Mutating a minibinder against isopentenyl-diphosphate Delta-isomerase

The target is a bacterial isopentenyl-diphosphate Delta-isomerase: MEEWDIYDKYRIKKGKVVTRGDTLNADEFHLVIHVAIINSNNQLLIQQRQPFKKGWPNLWDITVGGTAQAGETSQQAAERELFEELGYAFDFTTIRPHFTINFQRGFDDYYILKAEVDLTKLTLQETEVQNVKWAYKDEIVTLIQSKQFIPYHFSVIDMIFDMKDQLGIFSS

The starting minibinder is: MIDMDPEELRWAMAKVYWQYYGAHDDDFDFDPNEEIPEELIELFIEFYENDDDEIKERFIEALKNN

Predicted complex (target, then binder):
Amino acid sequence: MEEWDIYDKYRIKKGKVVTRGDTLNADEFHLVIHVAIINSNNQLLIQQRQPFKKGWPNLWDITVGGTAQAGETSQQAAERELFEELGYAFDFTTIRPHFTINFQRGFDDYYILKAEVDLTKLTLQETEVQNVKWAYKDEIVTLIQSKQFIPYHFSVIDMIFDMKDQLGIFSS
Amino acid sequence: MIDMDPEELRWAMAKVYWQYYGAHDDDFDFDPNEEIPEELIELFIEFYENDDDEIKERFIEALKNN
Repeated sequence: MEEWDIYDKYRIKKGKVVTRGDTLNADEFHLVIHVAIINSNNQLLIQQRQPFKKGWPNLWDITVGGTAQAGETSQQAAERELFEELGYAFDFTTIRPHFTINFQRGFDDYYILKAEVDLTKLTLQETEVQNVKWAYKDEIVTLIQSKQFIPYHFSVIDMIFDMKDQLGIFSS
Repeated sequence: MIDMDPEELRWAMAKVYWQYYGAHDDDFDFDPNEEIPEELIELFIEFYENDDDEIKERFIEALKNN
């Protein structure tokens, strides 16, 4: 059974742990992470969700994402999800999210990595991921428009590509 | 009034659920071919028309339990 730490609106742990699927109260928040890997050709590593998944079956998604388990830091969750879903090991201990998006019941941390990943050496988690590929931003926008990609706000996709080179709000 | 075919309606409901709990919360079962309970449709319309936190919470709980 997957468990979650509960945070308050200031992102301070409340000391409460819930089970995945439990209803969260209005003052309760959990932590989600996303990792986006962009290569030197300005392509994002995208994954295709298995057709039998409950949420967004068969759709394309950014590299990895998932909820943080109880006891994990944001970095530990990002490292675990990347390894579990794609078999790719990367040390997140010195990295901070490039941005965080608040949603109704939580915080969604986005990590952007620049890396050359040999897709033939990945180990895809059979219960989660059916396929991977490199995609240009315009291709992702097209997939969103045709309901083949999780319908992120286009601005989120833009931020991932625009912010890959440095932290902060200014262009390089 | 919401005037959507059933697939568009389930898609809209799924977006509300995931915006509420997070993009990768896989506990919501989305099947565009599954018939939507009338009670759930009524709650969604009420939520959409009123933008009330209490109504939203009732809809989300009903959606999670279907």

All structures and binding effects here are computer predictions, not measurements.

Is H24Y+D29G+F59L predicted to bind more strongly than the starting design, our first reference? The binder's loop residue H24 hydrogen-bonds to the target's H34 and D61 and rests against G65 and G66. D29 lies against the target's K54, while F59, in the third helix, has no lasting contact.

Result: Yes, much more strongly, and this mutant becomes the reference. Y24 keeps the histidine's partners and adds hydrogen bonds to the target's Y152 and, through its backbone, R20. G29 only grazes K54 and L59 stays uninvolved. Tyrosine's longer reach is the likeliest explanation, though three mutations share the credit.

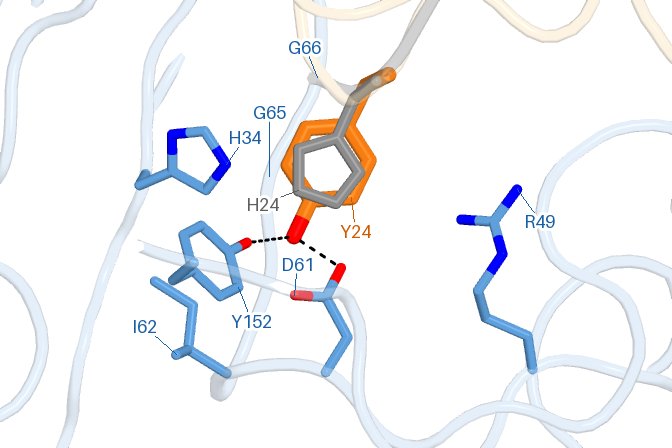
H24Y near the target's H34, D61 and Y152, with the old side chain gray, the new one orange and target residues blue. Dashes in these pictures mark polar contacts in a single prediction; a bond that most other predictions lack is treated as absent in the text.

Does A23I+G29W compromise predicted recognition of the target? Both positions are in the binder's loop, where A23 has no regular partner and G29 grazes the target's K54.

Result: No, recognition is about the same, and the reference stays. I23 settles against the target's H34, W56 and Y152, and W29 against K54. However, the binder's A14 and K15 leave W56 and Y24 loses its bond to Y152, so gains and losses may cancel.

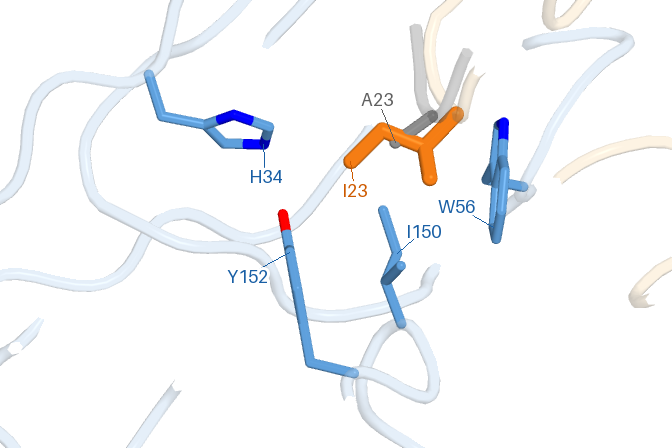
A23I near the target's H34, W56, I150 and Y152.

Is D26Q+K56L expected to be a better, worse or equivalent binder? The binder's D26 forms a salt bridge with the target's K53, and K56, in the third helix, hydrogen-bonds to the target's Q104.

Result: Worse binder. Q26 merely brushes the target's R20 and G55, and L56 touches Q104 without bonding. Removing a negative charge from this basic patch of the target may be the cost, though the lost Q104 bond could contribute.

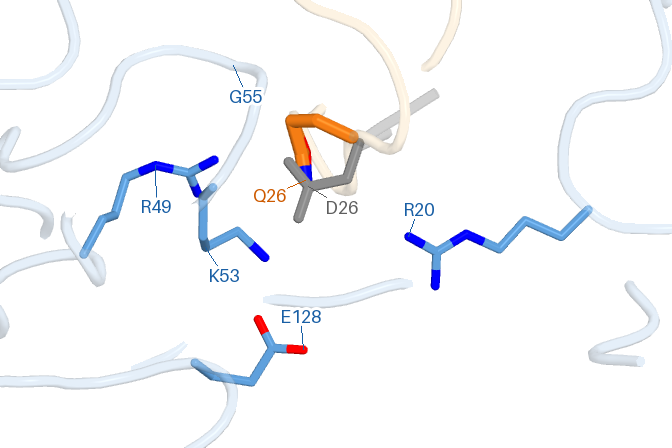
D26Q near the target's R20, R49, K53 and G55.

Would F28E+K64R be expected to outcompete the reference? The binder's loop residue F28 skims the target's K54 and G55, and K64, in the third helix, hydrogen-bonds to the backbone of the target's G21.

Result: No, plausibly it would lose. R64 adds a bond to the target's D22 backbone, while E28 stays marginal. The binder's D26 takes over from D27 in pairing with the target's R20, and E61 loses its bond to T23. These exchanges point to no clear cause.

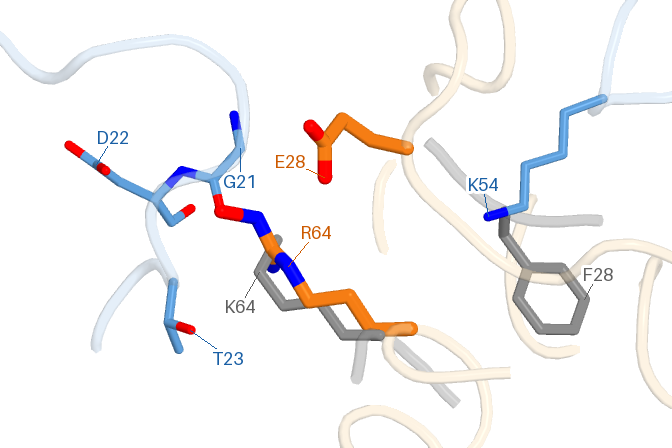
K64R and F28E with the target's G21, D22, T23 and K54.

Does W18F+Q19M+F28W bring a predicted gain of affinity? In the binder's first helix, W18 lies against the target's G55 and W56, and Q19 just reaches F103 and Q104. F28 skims the target's K54 and G55.

Result: No, predicted affinity falls. F18 and M19 keep similar contacts, and W28 gains a backbone bond with G55. The binder's Y24 loses its bond to the target's Y152, so the mutations may disturb the loop's fit.

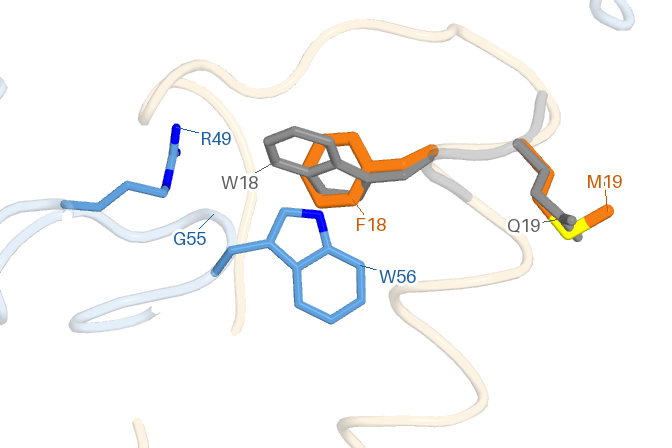
W18F and Q19M with the target's R49, G55 and W56.

Is A14Q+W18S predicted to be a stronger binder than the reference? The binder's A14 and W18, a helical turn apart, both lean on the target's W56, and W18 also covers G55.

Result: Yes, stronger, and this mutant becomes the reference. Both new residues still touch W56, and S18 hydrogen-bonds to it. The binder's D27 also gains a backbone bond to the target's K54. A polar partner may suit W56 better than another large ring, although neither mutation is tested alone here.

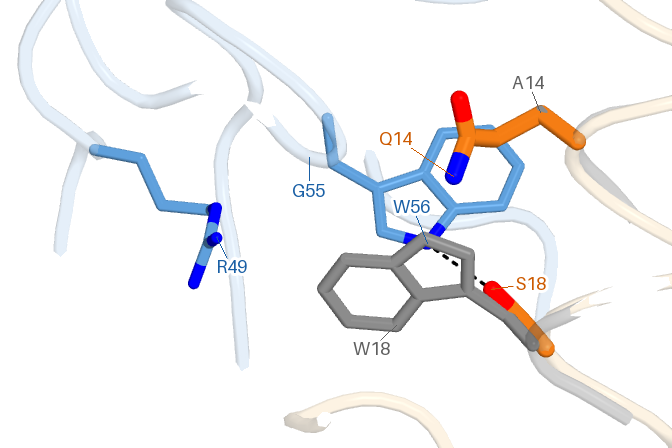
W18S and A14Q with the target's R49, G55 and W56.

Does G29E+E57A+E61Q compromise modelled recognition? The binder's G29 grazes the target's K54. In the third helix, E57 has no lasting partner and E61 hydrogen-bonds to the target's T23.

Result: Yes, recognition is compromised. Q61 preserves the T23 bond and A57 makes no lasting contact. E29 now lies against K54, but the binder's D27 loses its backbone bond to that lysine. Perhaps this glutamate unsettles a loop that glycine leaves flexible.

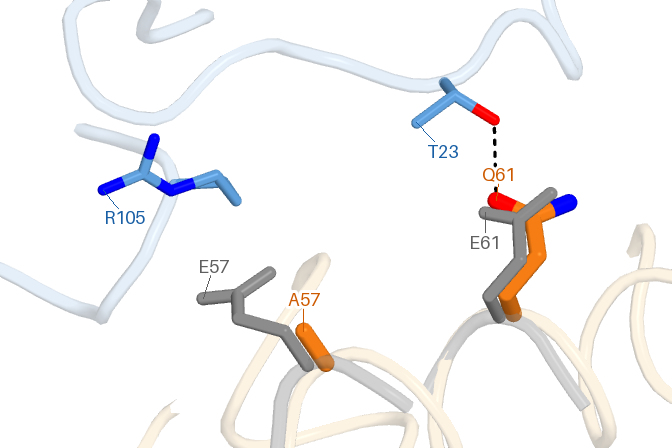
E61Q and E57A with the target's T23 and R105.

How does Y20H+D27Q+E61N fare in prediction: better, worse or equivalent? The binder's Y20, in the first helix, rests on the target's Q104 and R105 and shares a backbone bond with R105. D27 forms a salt bridge with the target's R20 and hydrogen bonds with G21 and K54, while E61 bonds to T23.

Result: Equivalent, so the reference stays. H20 reproduces the tyrosine's contacts. Q27 keeps the K54 bond but not the salt bridge, and N61 hardly reaches T23. Those lost links seem dispensable, perhaps because the binder's D25 now touches the target's W4 and bonds to R20.

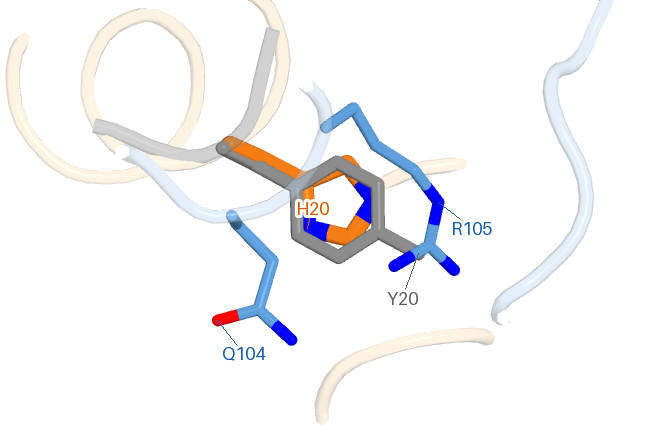
Y20H beside the target's Q104 and R105.

Would K15V+Y21L+K64N be predicted to outcompete the reference? The binder's K15 touches the target's W56 and P151. Y21, in the first helix, sits against the target's L24 and R105 and hydrogen-bonds to H30 and the L24 backbone. K64 bonds to the target's G21 backbone.

Result: No, plausibly it would lose by a wide margin. The binder shifts on the target. L21 retains only its backbone bond to H30, N64 loses the G21 bond, and V15 touches only W56. Leucine lacks tyrosine's ring and hydroxyl, so a lost anchor at 21 is a reasonable suspect.

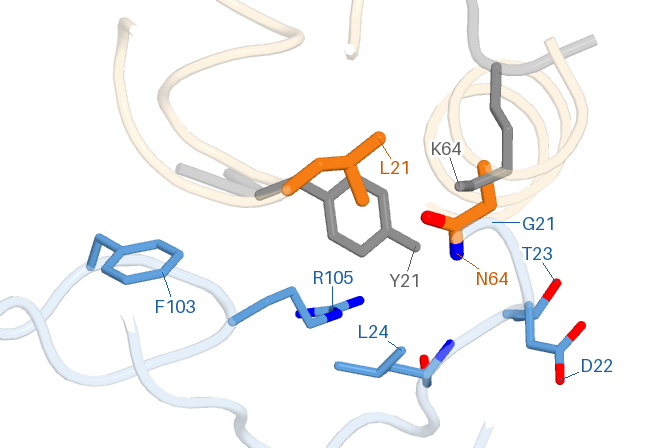
Y21L and K64N with the target's G21, D22, T23, L24 and R105.

Is Q14Y+D27E+G29Y a gain-of-affinity change in the prediction? The binder's Q14 leans on the target's W56, D27 links to R20, G21 and K54, and G29 grazes K54.

Result: No, it reduces predicted affinity. Y14 and Y29 lie against W56 and K54 respectively. E27 keeps the charge yet only touches R20 and G21, with none of aspartate's bonds. Larger side chains apparently do not make up for the loop's lost polar links.

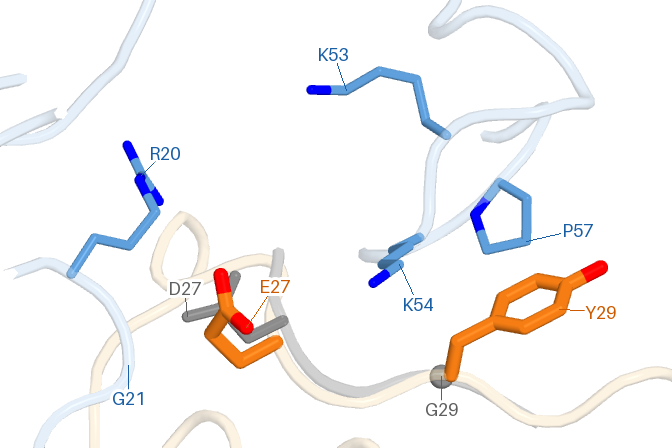
D27E and G29Y with the target's R20, G21, K53 and K54.

Is Y20W+F28M modelled as a stronger binder than the reference? The binder's Y20 rests on the target's Q104 and R105, and F28 skims K54 and G55.

Result: No, far weaker. Both replacements keep the old contacts, but the binder's Y24 loses its packing on the target's V32 and H34 and its backbone bond to R20. The bulkier W20 may push Y24 out of place, though M28 cannot be excluded.

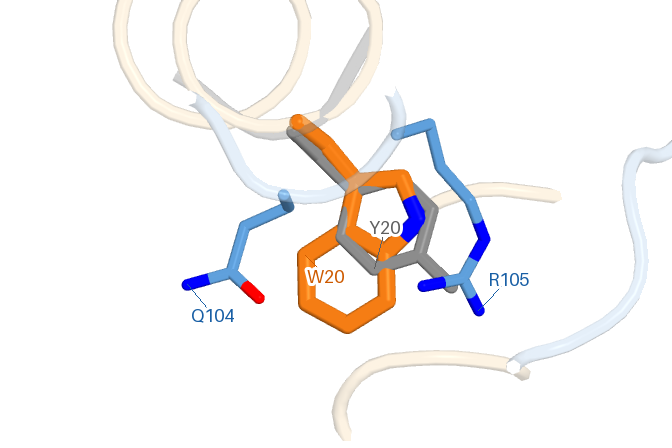
Y20W beside the target's Q104 and R105.

Does S18E+E57L compromise predicted recognition? The binder's S18 touches and hydrogen-bonds to the target's W56, while E57 has no regular partner.

Result: No, recognition is essentially unaffected, and the reference stays. E18 keeps the W56 bond and L57 stays uninvolved. The binder's Y24 trades bonds to the target's R20 and H34 for packing on H30 and T67. Position 18 seems to accept polar side chains of different lengths.

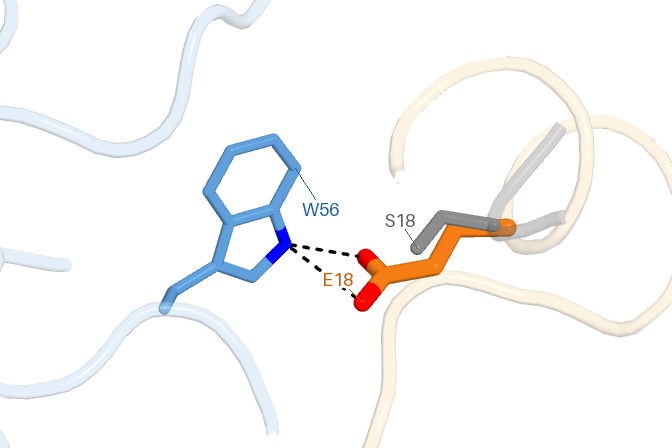
S18E beside the target's W56.

Should we expect Q14R+Y20S+D26G to be a better, worse or equivalent binder? The binder's Q14 leans on the target's W56, and Y20 on Q104 and R105. D26 forms salt bridges with the target's R49 and K53, though it also sits near the like-charged E128.

Result: Worse binder. R14 still touches W56. S20 hydrogen-bonds to Q104 and keeps the R105 backbone bond but loses the ring's packing, and G26 exchanges its salt bridges for a backbone bond with the target's G55. Either loss could explain the decline.

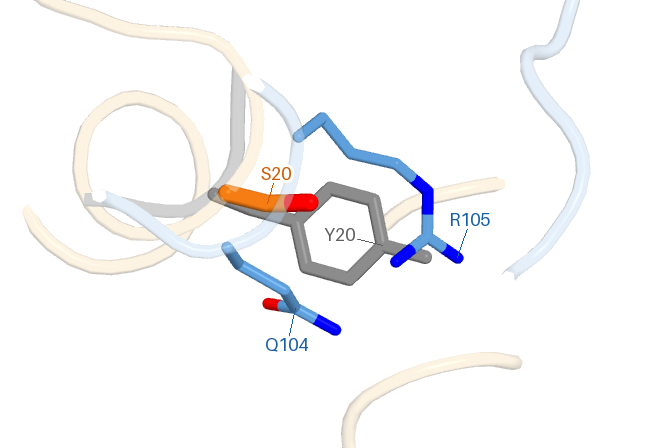
Y20S beside the target's Q104 and R105.

Would Y24S+F30R+K56T be expected to outcompete the reference? The binder's Y24 nestles among the target's V32, H34, D61, G65 and G66, with hydrogen bonds to R20, H34, D61 and Y152. F30, in the loop, grazes the target's K54, and K56 bonds to Q104.

Result: No, plausibly it would lose heavily. S24 touches only G65 and G66, R30 stays marginal, and T56 lets go of Q104. Serine is probably too short to fill the pocket or reach its polar groups.

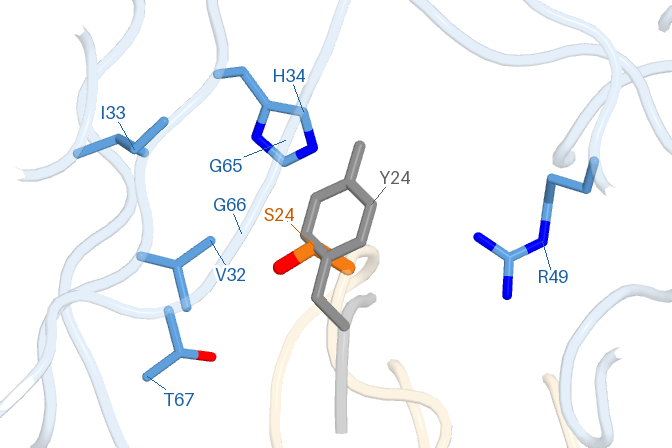
Y24S near the target's V32, H34, G65 and G66.

Does D5S+K15V+D27S bring a computed gain of affinity? The binder's D5, in the opening loop, has no lasting contact. K15 touches the target's W56 and P151, and D27 links to R20, G21 and K54.

Result: Yes, predicted affinity improves, and this mutant becomes the reference. S5 remains uninvolved, V15 keeps W56, and S27 keeps only the backbone bond to K54. The binder's D25 now touches the target's W4 and bonds to R20, so the loop may sit better, although similar D25 contacts brought no gain earlier. K15V was evidently not enough by itself to doom a mutant.

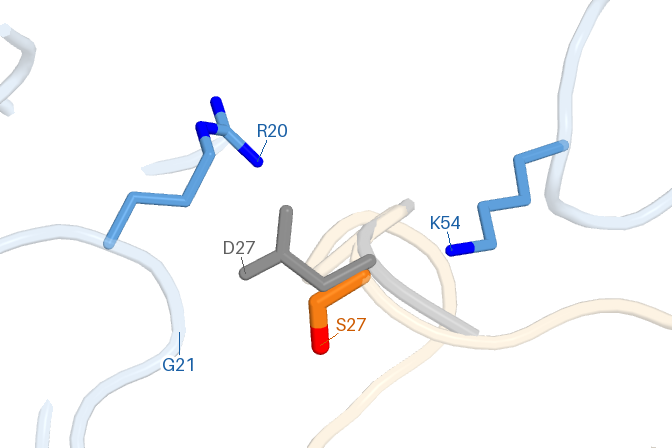
D27S near the target's R20, G21 and K54.

Is Q14A+V15K+S27D predicted to bind more strongly than the reference? The binder's Q14 and V15 both lean on the target's W56, and S27 bonds to K54 through its backbone.

Result: No, weaker. With these starting residues restored, A14 still touches W56, K15 regains the target's P151 and D27 bonds to G21 again, but the binder's D25 loses its bond to R20. This supports Q14, V15 and S27 as a set, without separating them.

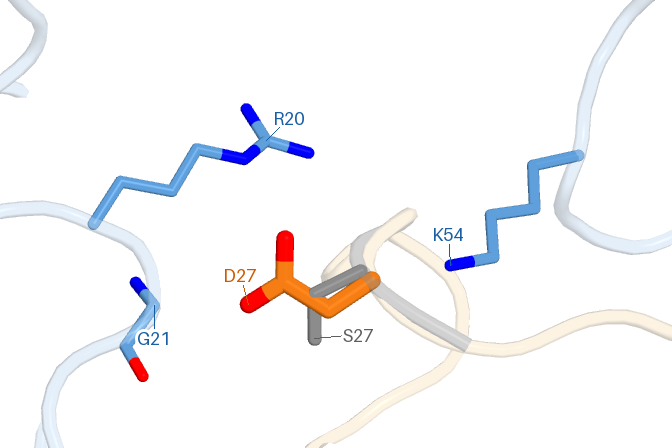
S27D near the target's R20, G21 and K54.

Does I2L+M13I compromise modelled recognition? Neither the binder's I2, in the opening loop, nor M13, in the first helix, has a lasting contact with the target.

Result: Yes, recognition is compromised. The new residues are equally uninvolved, yet the binder's E61 and K64 lose touch with the target's T23. Direct contacts do not explain this, and altered packing within the binder is only a guess.

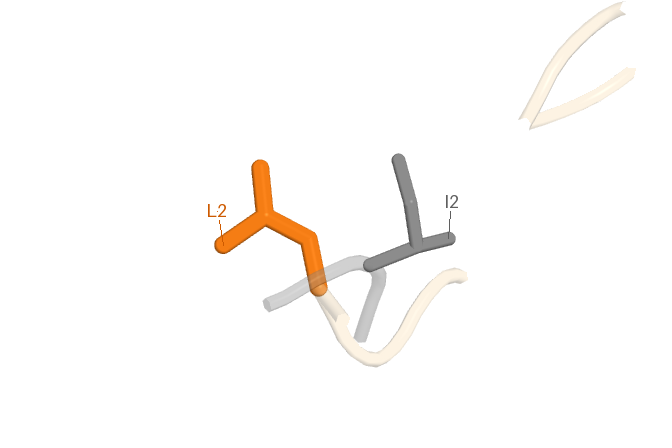
I2L, with no target residue close enough to be drawn.

Is E8A+Y24W expected to be a better, worse or equivalent binder? The binder's E8, in the first helix, has no regular partner, while Y24 fills the pocket around the target's H34, D61 and Y152.

Result: Worse binder. A8 stays uninvolved, and W24 touches only the target's G65 and G66, with none of tyrosine's hydrogen bonds. Since serine loses the same contacts, the pocket seems to need the right shape and polar groups more than sheer bulk.

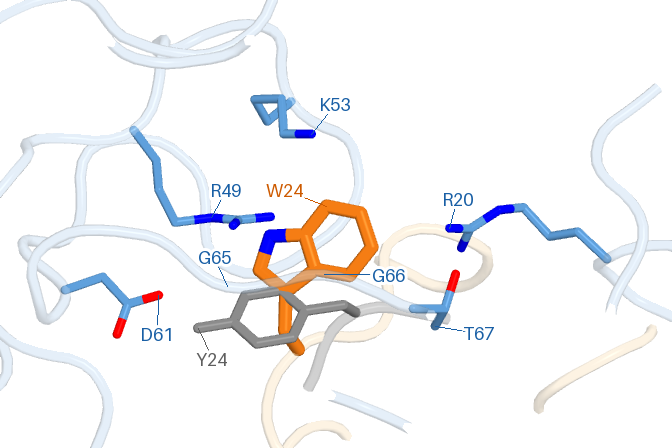
Y24W near the target's R20, D61, G65 and G66.

The best design overall, predicted to bind far better than the start, carries D5S+A14Q+K15V+W18S+H24Y+D27S+D29G+F59L: MIDMSPEELRWAMQVVYSQYYGAYDDSFGFDPNEEIPEELIELFIEFYENDDDEIKERLIEALKNN

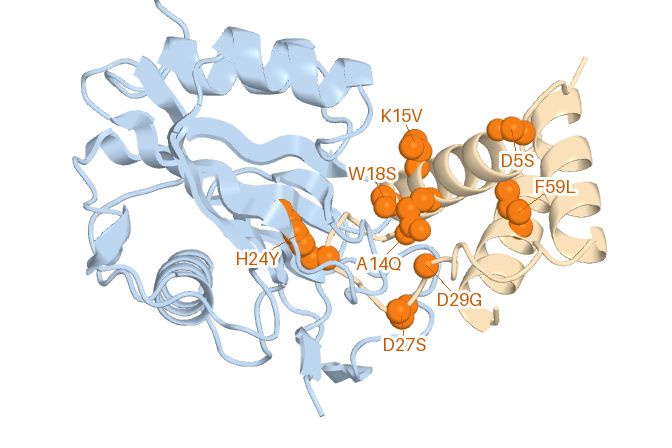
The whole final complex, with the target pale blue, the binder pale orange and side chains that differ from the start as orange spheres.

What does this target want from a binder? With the caution that mutations always came in groups, the predictions favor a tyrosine at binder position 24, packed against the target's V32, G65 and G66 and hydrogen-bonded to H34, D61 and Y152. They also favor tyrosine at 21 against the target's L24 and R105, and a modest ring, tyrosine or histidine, at 20 against Q104 and R105.

Around the target's W56, the favored binder residues are Q14, V15 and a hydrogen-bonding side chain at 18, alongside W11, which was never varied. The binder's loop does best with aspartate at 26 facing the target's R49 and K53, and serine at 27 with its backbone bonded to K54. The binder's K64 holds the backbone of the target's G21.

The predictions argue against serine or tryptophan at binder positions 20 and 24, leucine at 21, and removing the charge at 26. Enlarging 29 or replacing F28 brings no predicted gain, and even conservative changes away from the interface can carry a cost.